Nanobody mutations at the surface of Ran-binding protein 3

The target is the RanBD1 domain of Ran-binding protein 3 from Pongo abelii. The modelled site centers on its C-terminal helix and takes in the tail beyond it and neighboring strands and loops.

Target sequence: KATARKCLLEKVEVITGEEAESNVLQMQCKLFVFDKTSQSWVERGRGLLRLNDMASTDDGTLQSRLVMRTQGSLRLILNTKLWAQMQIDKASEKSIRITAMDTEDQVVKVFLISASSKDTGQLYAALHHRILALRSRVEQE

Starting nanobody: QVQLVESGGGMVQPGGSLRLSCAASGFTFSKYVMSWVRRAPGKGPEWVSSISRSGDITLYADSVKGRFTISRDNAKNTLYLQMNSLKPEDTALYYCAKLNIGDSGGKDDWGQGTQVTVSS

A model of the two together, with the target as the first chain:
């Protein structure tokens, strides 16, 4: 009975815009943005990063994005489509730098994603998977 | 239903060569980007190489560039990794990975890995 009540409460209809997307992975992480004025990393928040693929087309046409929301408040702090020329660098065993559009001002900036070494490695591999798929489509067109 | 079975690992001396294979079944192999990922003792997963659906575009991690060659045979549903000039740092469990293009189901598929040990 308690389990059933818990399940019913968890069926809240929350519209995030991700409902038609397929979640490839999700991971707890910290997000930092590089602030050129202070020449330092500024923490944007902590929470769940999701890598999502859009509904597929027939021949492997890929559309993917990284979405991150803060724990608790679910404020959107990262929302960037992957693109063929996206810069991705494994800054350490526990961190990845990426170029991405900043949700706060719609300008491309450098972000640092900090997580466990396991999650960082999995994300790094998944991103390269998708970058290759995107580069293949661009070069064959 | 998706199955990825790696083989060809083993023990080899530094400077030696190995060729890994990944037999794929349960999906249309030629429609998917494929990758090799390795995991060394005490380290997280490390991306090694990826290959496009047709095989015409390849990417390599800097640590293996010039020594490793990824290839595929779409007629045989097989992914390959030719490893030359092997170093002790290449010792790892090597996984074959299939990029899932997102509908339902979500996650990329991985094999169980084949062990490569480079030592004197």
């Amino acid at each position: 009975k308690a389990t059933a009540r818990k399940c019913l409460l968890e069926k809240v209809e929350v519209i995030t815009g991700e409902e038609a997307e397929s979640n490839v992975l999700q991971m707890q992480c910290k997000l930092f943005v590089f602030d050129k004025t202070s020449q330092s990393w500024v923490e944007r928040g902590r929470g769940l990063l999701r890598l999502n693929d859009m509904a597929s087309t027939d021949d492997g046409t890929l559309q993917s994005r990284l979405v991150m929301r803060t724990q608790g408040s679910l404020r959107l702090i990262l929302n960037t489509k992957l693109w063929a020329q996206m810069q991705i660098d494994k800054a350490s065993e526990k961190s990845i730098r990426i170029t991405a559009m900043d949700t706060e001002d719609q300008v491309v900036k450098v972000f640092l994603i900090s997580a466990s070494s396991k999650d960082t490695g999995q994300l790094y591999a998944a991103l390269h998977h998708r970058i290759l798929a995107l580069r293949s489509r661009v070069e064959q067109e | 239903q998706v199955q990825l079975v790696e083989s060809g690992g083993g023990m080899v001396q530094p400077g030696g060569s190995l060729r890994l294979s990944c037999a794929a079944s349960g999906f249309t192999f030629s429609k998917y980007v494929m990758s090799w990922v390795r995991r060394a003792p005490g380290k997280g997963p490390e991306w090694v190489s990826s290959i496009s659906r047709s095989g015409d575009i390849t990417l390599y991690a800097d640590s293996v560039k010039g020594r490793f060659t990824i290839s595929r045979d779409n007629a045989k549903n097989t992914l390959y990794l030719q490893m030359n000039s092997l170093k002790p740092e290449d010792t790892a469990l090597y996984y074959c990975a299939k990029l899932n293009i997102g509908d339902s189901g979500g996650k990329d598929d991985w094999g169980q890995g084949t062990q490569v040990t480079v030592s004197s």

Every structure and binding effect here is computed, not measured. Residues are numbered sequentially along each chain, without an antibody scheme. Each step mutates the reference, the best nanobody so far.

Step 1 is K31H+I57L+G102F, one mutation in each CDR loop. The starting nanobody has no reliable placement on the target, so the old residues have no assignable partners. The variant is an equally poor predicted binder and is dropped. Its placement is still uncertain.

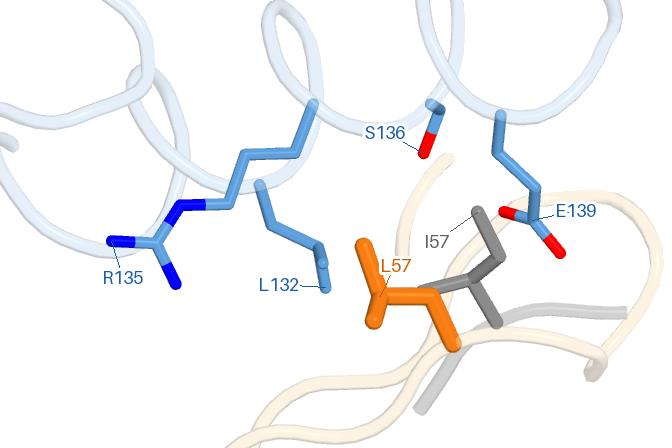
I57L near target Leu132, Arg135, Ser136 and Glu139, with the old side chain gray, the new one orange and target residues blue. These views use one predicted model apiece and draw its polar contacts as dashes; a bond that most other predictions lack is treated as absent in the text.

Step 2, S54Y+D56G+D103A, changes two CDR2 residues and one in CDR3, again without known partners. It is predicted to boost binding greatly and becomes the reference. Binder Tyr54 lies against target Glu139, Gln140 and Glu141, and the backbones of binder Tyr54 and Gly56 hydrogen-bond to that glutamate. Binder Ala103 only grazes target Ser22 and Ala55. Adding a ring and removing negative charge near an acidic tail plausibly helps, though no single mutation can be credited.

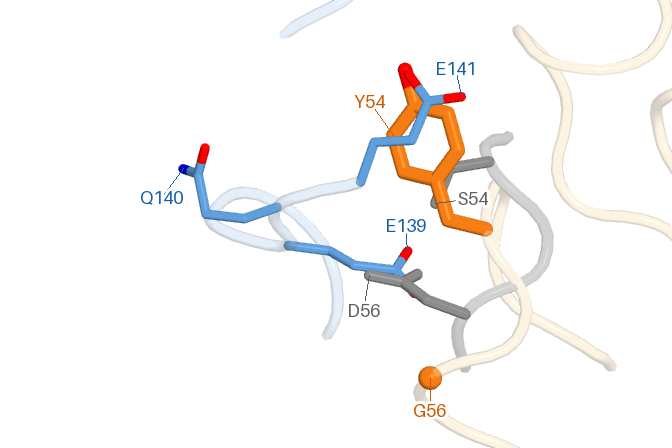
S54Y+D56G beside target Glu139, Gln140 and Glu141.

Step 3, I57V, shortens a CDR2 side chain resting on target Leu132, Arg135 and Ser136. Predicted binding hardly moves, and the reference stays. Valine loses the arginine but keeps the other two, apparently enough here.

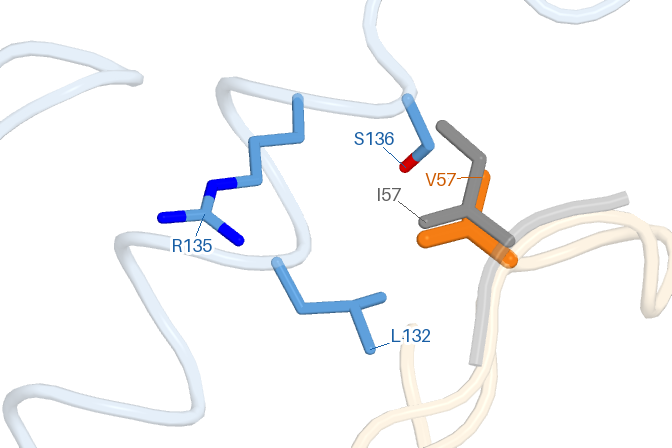
I57V with target Leu132, Arg135 and Ser136.

Step 4 is G55S+I57V+L99S. Besides that isoleucine, it replaces binder Gly55, whose backbone bonds to target Glu139, and CDR3 Leu99, which contacts target His129 and Arg130. The combination is computed to be roughly neutral and is not kept. Binder Ser55 preserves the backbone bond, while Val57 reaches only target Leu132 and binder Ser99 only target His129. Opposing effects could be cancelling.

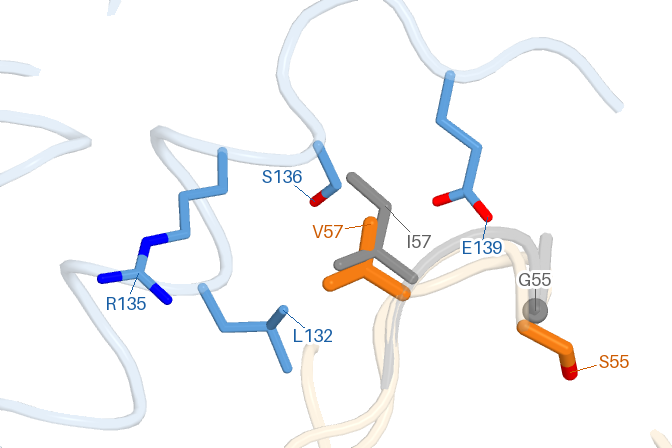
G55S+I57V with target Leu132, Arg135, Ser136 and Glu139.

In step 5, I57V+S104N+K107P, the same shortening accompanies mutations at CDR3 Ser104, which has no stable partner, and Lys107, which brushes target Val24. Predicted binding is about the same, so the reference stands. Neither new CDR3 residue makes a lasting contact.

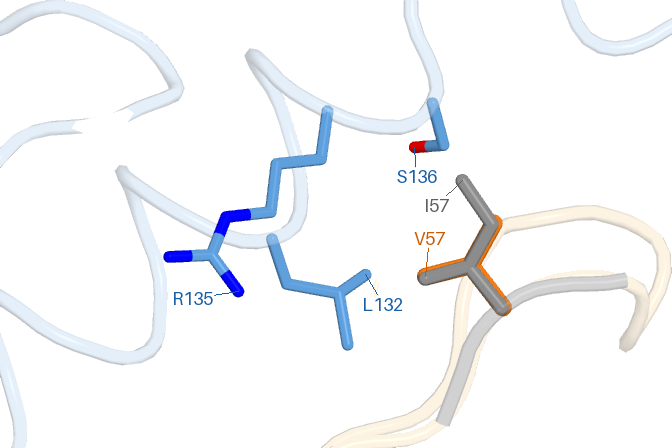
I57V beside target Leu132, Arg135 and Ser136.

Step 6, A103S, adds a hydroxyl where alanine grazes target Ser22 and Ala55. The computed effect is negligible, and alanine stays. Serine finds no steady partner, as suits a peripheral position.

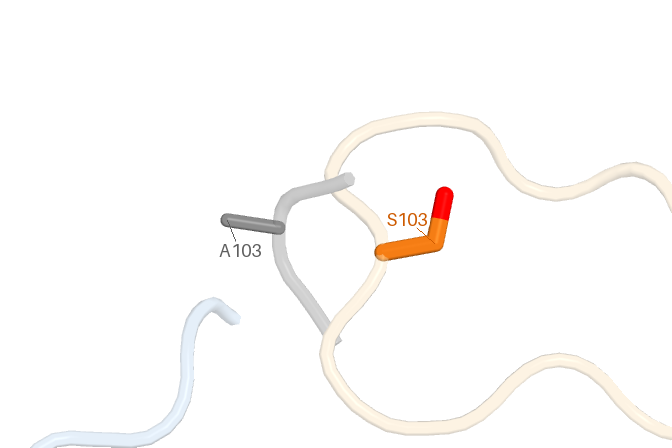
A103S, with the old binder laid onto the new pose and no target residue close enough to draw.

Step 7, L99Y, replaces the leucine lying against target His129 and Arg130. The result is a poorer predicted binder and is set aside. It cannot be placed reliably; perhaps the ring is too bulky for this spot on the helix.

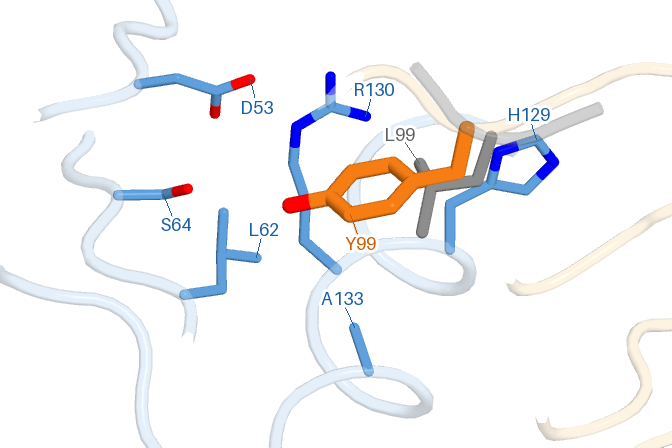
L99Y among target Asp53, Leu62, His129, Arg130 and Ala133.

Step 8, A97T+A103Q+G106Q, enlarges three CDR3 residues that lightly touch the target: the first at His129, the second at Ser22 and Ala55, the third at Ser22 and Val24. This is computed to be unfavorable and is dropped. No dependable pose remains, so crowding is only a guess.

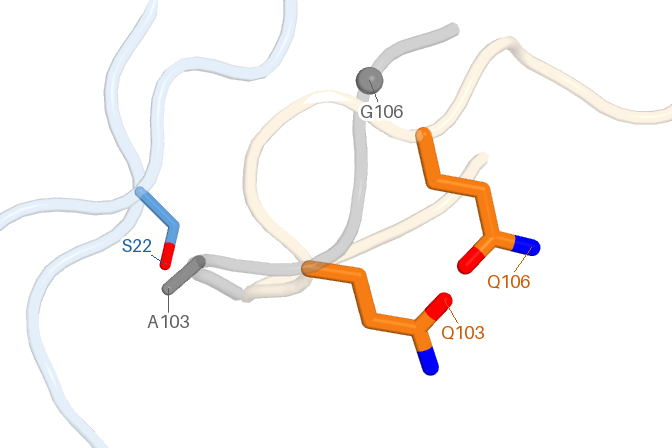
A103Q+G106Q near target Ser22, with the old binder laid onto the new pose.

Step 9 is K31N+G55H+I101Y. The old residues supply, respectively, a salt bridge to target Asp59, a backbone bond to target Glu139 and packing against target Leu62. The set is predicted to diminish binding and is discarded. Placement becomes uncertain, and either lost charge or added bulk could be responsible.

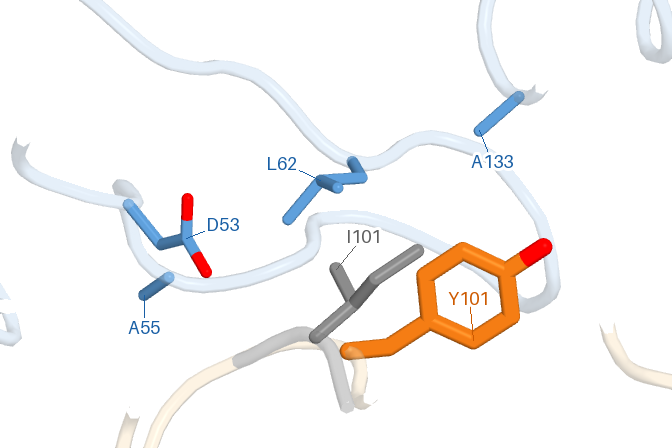
I101Y among target Asp53, Ala55, Leu62 and Ala133.

Step 10, G55S+L99S+S104N, replaces the glycine bonded to target Glu139, the leucine on target His129 and Arg130, and an unengaged serine. This better predicted binder becomes the reference. Binder Ser55 keeps the backbone bond, and Asn104 has no steady partner. Binder Ser99 touches target His129, as binder Val33 and Ile101 now do too. A smaller residue at 99 may let its neighbors close in, although that mutation is not isolated.

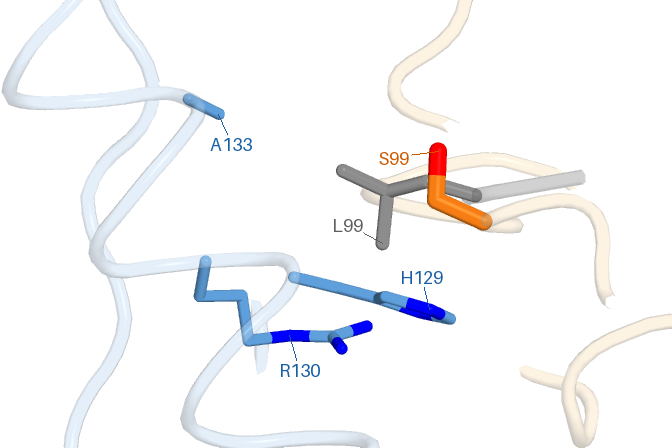
L99S beside target His129, Arg130 and Ala133.

Step 11 applies I57V to this reference, where isoleucine still spans target Leu132, Arg135 and Ser136. It is predicted to diminish binding sharply, so isoleucine stays. Valine holds only the leucine, and binder Ile101 loses target His129. The shorter side chain may have masked a gain in step 4, but its neutrality in step 3 suggests that its cost depends on the surrounding sequence.

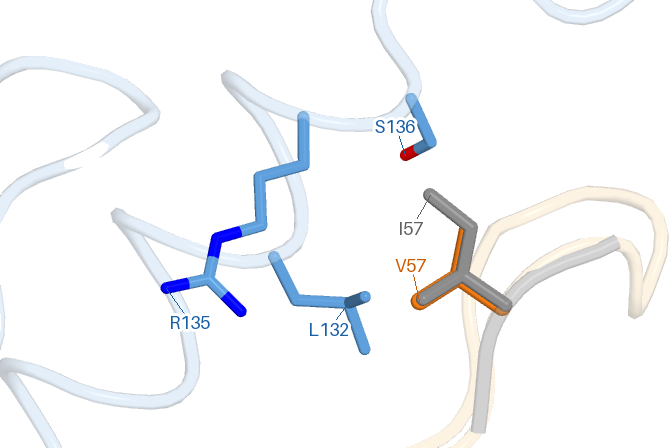
I57V against target Leu132, Arg135 and Ser136.

Step 12, I101M, changes a CDR3 residue contacting target Leu62, His129 and Arg130. It is computed to be favorable and is carried forward. Methionine lies against target Leu62, Arg130 and Ala133, while binder Asp108 trades a hydrogen bond to target His129 for a salt bridge with target Arg130. A flexible, unbranched chain probably fits between loop and helix better than a branched one or a rigid ring.

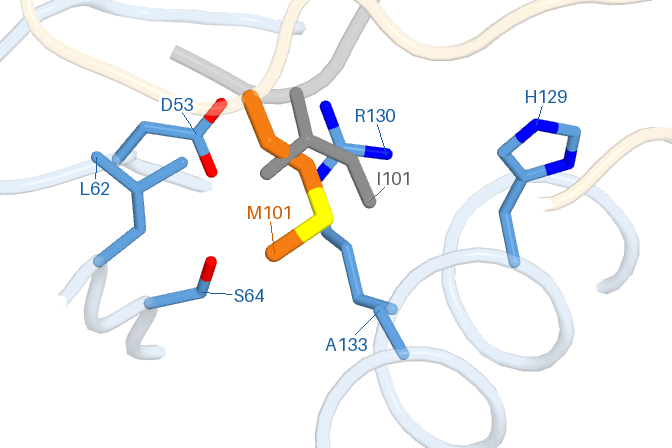
I101M among target Leu62, His129, Arg130 and Ala133.

In step 13, K107P replaces the lysine that brushes target Val24. The mutation is predicted to boost binding and joins the reference. Proline only skims target Asn23 and Val24, but binder Met101 gains target Gln63 and Leu134, and binder Asn104 makes a backbone hydrogen bond to target Ser22. Proline restricts the backbone and may shape CDR3 usefully, a benefit not seen in the different sequence of step 5.

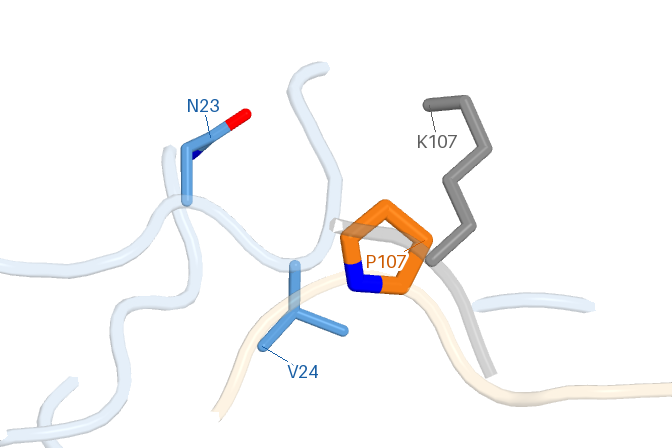
K107P beside target Asn23 and Val24.

Step 14, S55N, alters a CDR2 residue whose backbone bonds to target Glu139. A poorer predicted binder results, and serine is retained. Asparagine scarcely reaches the glutamate, binder Arg53 loses its bond to target Arg137, and binder Tyr54 leaves target Gln140. The turn seems to accommodate glycine or serine more easily than larger residues.

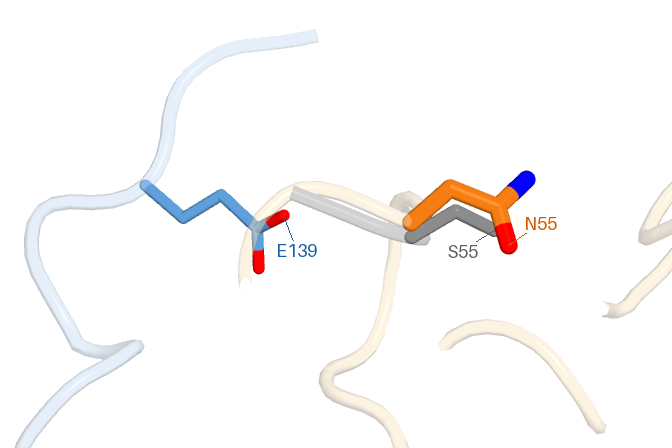
S55N beside target Glu139.

Step 15 is R53H. The binder's arginine hydrogen-bonds to the backbone of target Ser136, Arg137 and Glu139. Replacing it is computed to be strongly unfavorable, and the reference holds. Histidine bonds to target Ser136 and keeps its own backbone bond to Glu139, but the arginine's network is gone. It likely lacks the reach and multiple donors needed to grip the backbone where the helix ends.

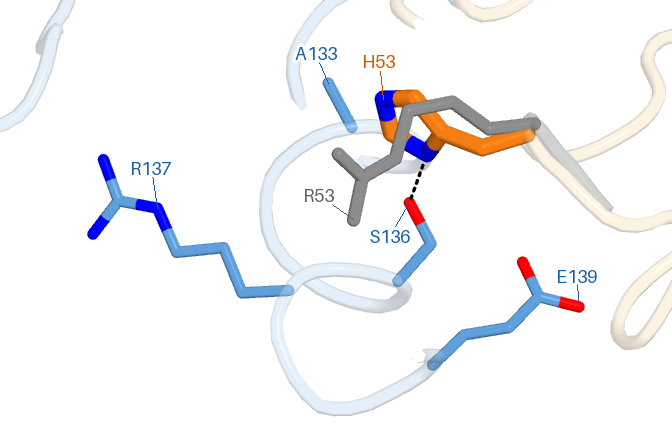
R53H with target Ala133, Ser136, Arg137 and Glu139.

Step 16, V33L+R53Y+G106N, changes that arginine together with CDR1 Val33, which rests on target Leu132 and Ala133, and CDR3 Gly106, whose backbone bonds to target Asp53 and Arg130. The variant is a far poorer predicted binder and is rejected. It has no trustworthy pose. Losing arginine might suffice, given step 15, but both other enlargements could contribute.

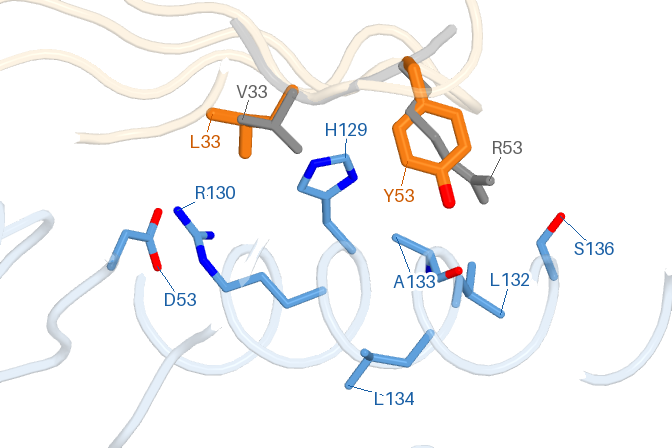
V33L+R53Y near target His129, Leu132, Ala133 and Ser136, with the old binder laid onto the new pose.

Step 17 is S52T+G102T+N104Q. The serine touches target Leu132 and hydrogen-bonds to Glu139, the glycine skims target Gly60 and Leu62, and the asparagine's backbone bonds to target Ser22. Together the mutations are predicted to diminish binding greatly, and none is kept. Placement is again unreliable; the branched threonines may distort closely fitted loops.

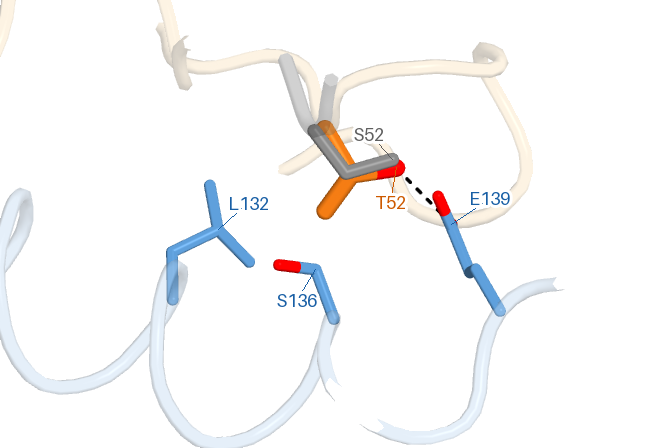
S52T with target Leu132, Ser136 and Glu139.

Step 18, K98Q, removes a CDR3 charge from a residue in marginal contact with target His129. It is computed to be highly unfavorable, so lysine stays. Glutamine makes the same faint contact, yet the nanobody shifts: CDR1 gains contacts with target Thr57, Asp58 and Asp59, while binder Met101 loses target Leu62 and binder Arg53 loses target Arg137. Local contacts do not explain this; lysine may support the loop's shape.

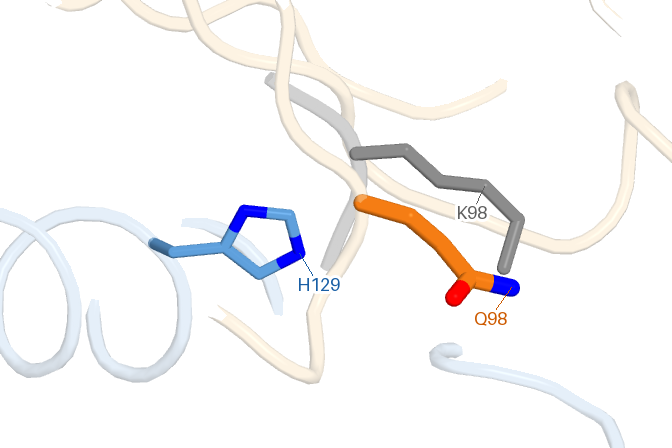
K98Q beside target His129.

Step 19, L59I, changes a CDR2 leucine lightly touching target His128, Leu132 and Arg135. Predicted binding is essentially unchanged, as is the reference. Isoleucine sits more firmly on the first two, and binder Lys43 gains a salt bridge to target Glu93, so added contacts need not improve a prediction.

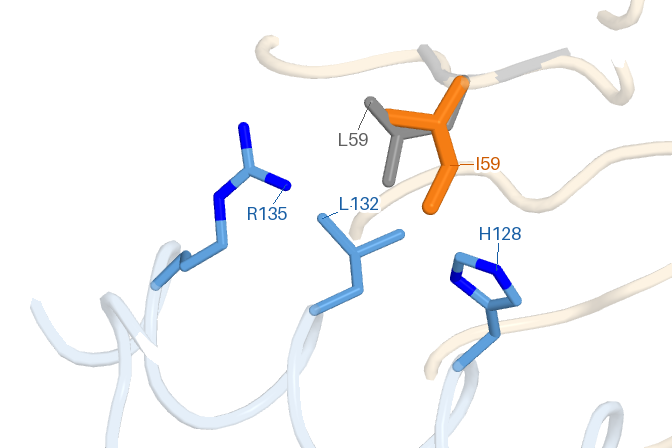
L59I with target His128, Leu132 and Arg135.

The best design overall comes from step 13 and carries S54Y+G55S+D56G+L99S+I101M+D103A+S104N+K107P. It is a far better predicted binder than the start, with a confidently modelled interface.

Final nanobody: QVQLVESGGGMVQPGGSLRLSCAASGFTFSKYVMSWVRRAPGKGPEWVSSISRYSGITLYADSVKGRFTISRDNAKNTLYLQMNSLKPEDTALYYCAKSNMGANGGPDDWGQGTQVTVSS

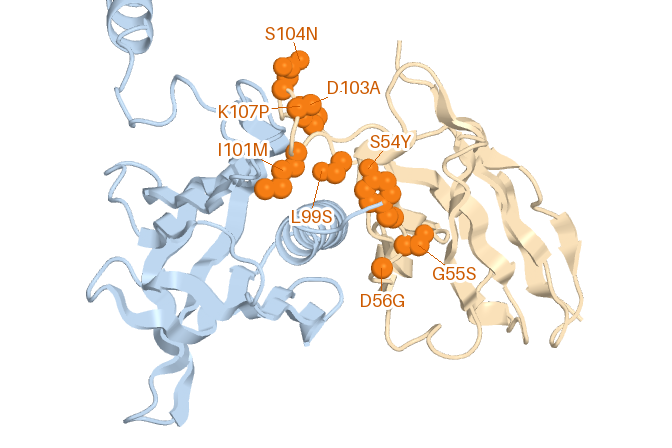
The final complex, with the target pale blue, the binder pale orange and side chains that differ from the start as orange spheres.

The predictions favor a binder that holds both the helix and its acidic tail. In CDR2, that means Arg53 bonding to the target backbone, Tyr54 lying along the tail, and small residues at 52, 55 and 56 bonding to target Glu139. Hydrophobic binder Ile57 and Val33 cover target Leu132, while framework Pro45 and Trp47 cover the earlier turns of the helix. Binder Ser35, Ser99 and Asp108 surround target His129, with the aspartate also pairing with target Arg130. Elsewhere in CDR3, the favored pattern is a flexible hydrophobic Met101, Gly106 for backbone bonds, and Lys98 and Pro107 despite their slight contacts.

The predictions argue against replacing binder Arg53 or Lys98, shortening Ile57 in the improved sequence, or putting asparagine at 55 or tyrosine at 99. Acidic residues at binder positions 56 and 103, and larger ones at 102 and 106, also look best avoided, though that evidence comes only from combined mutations.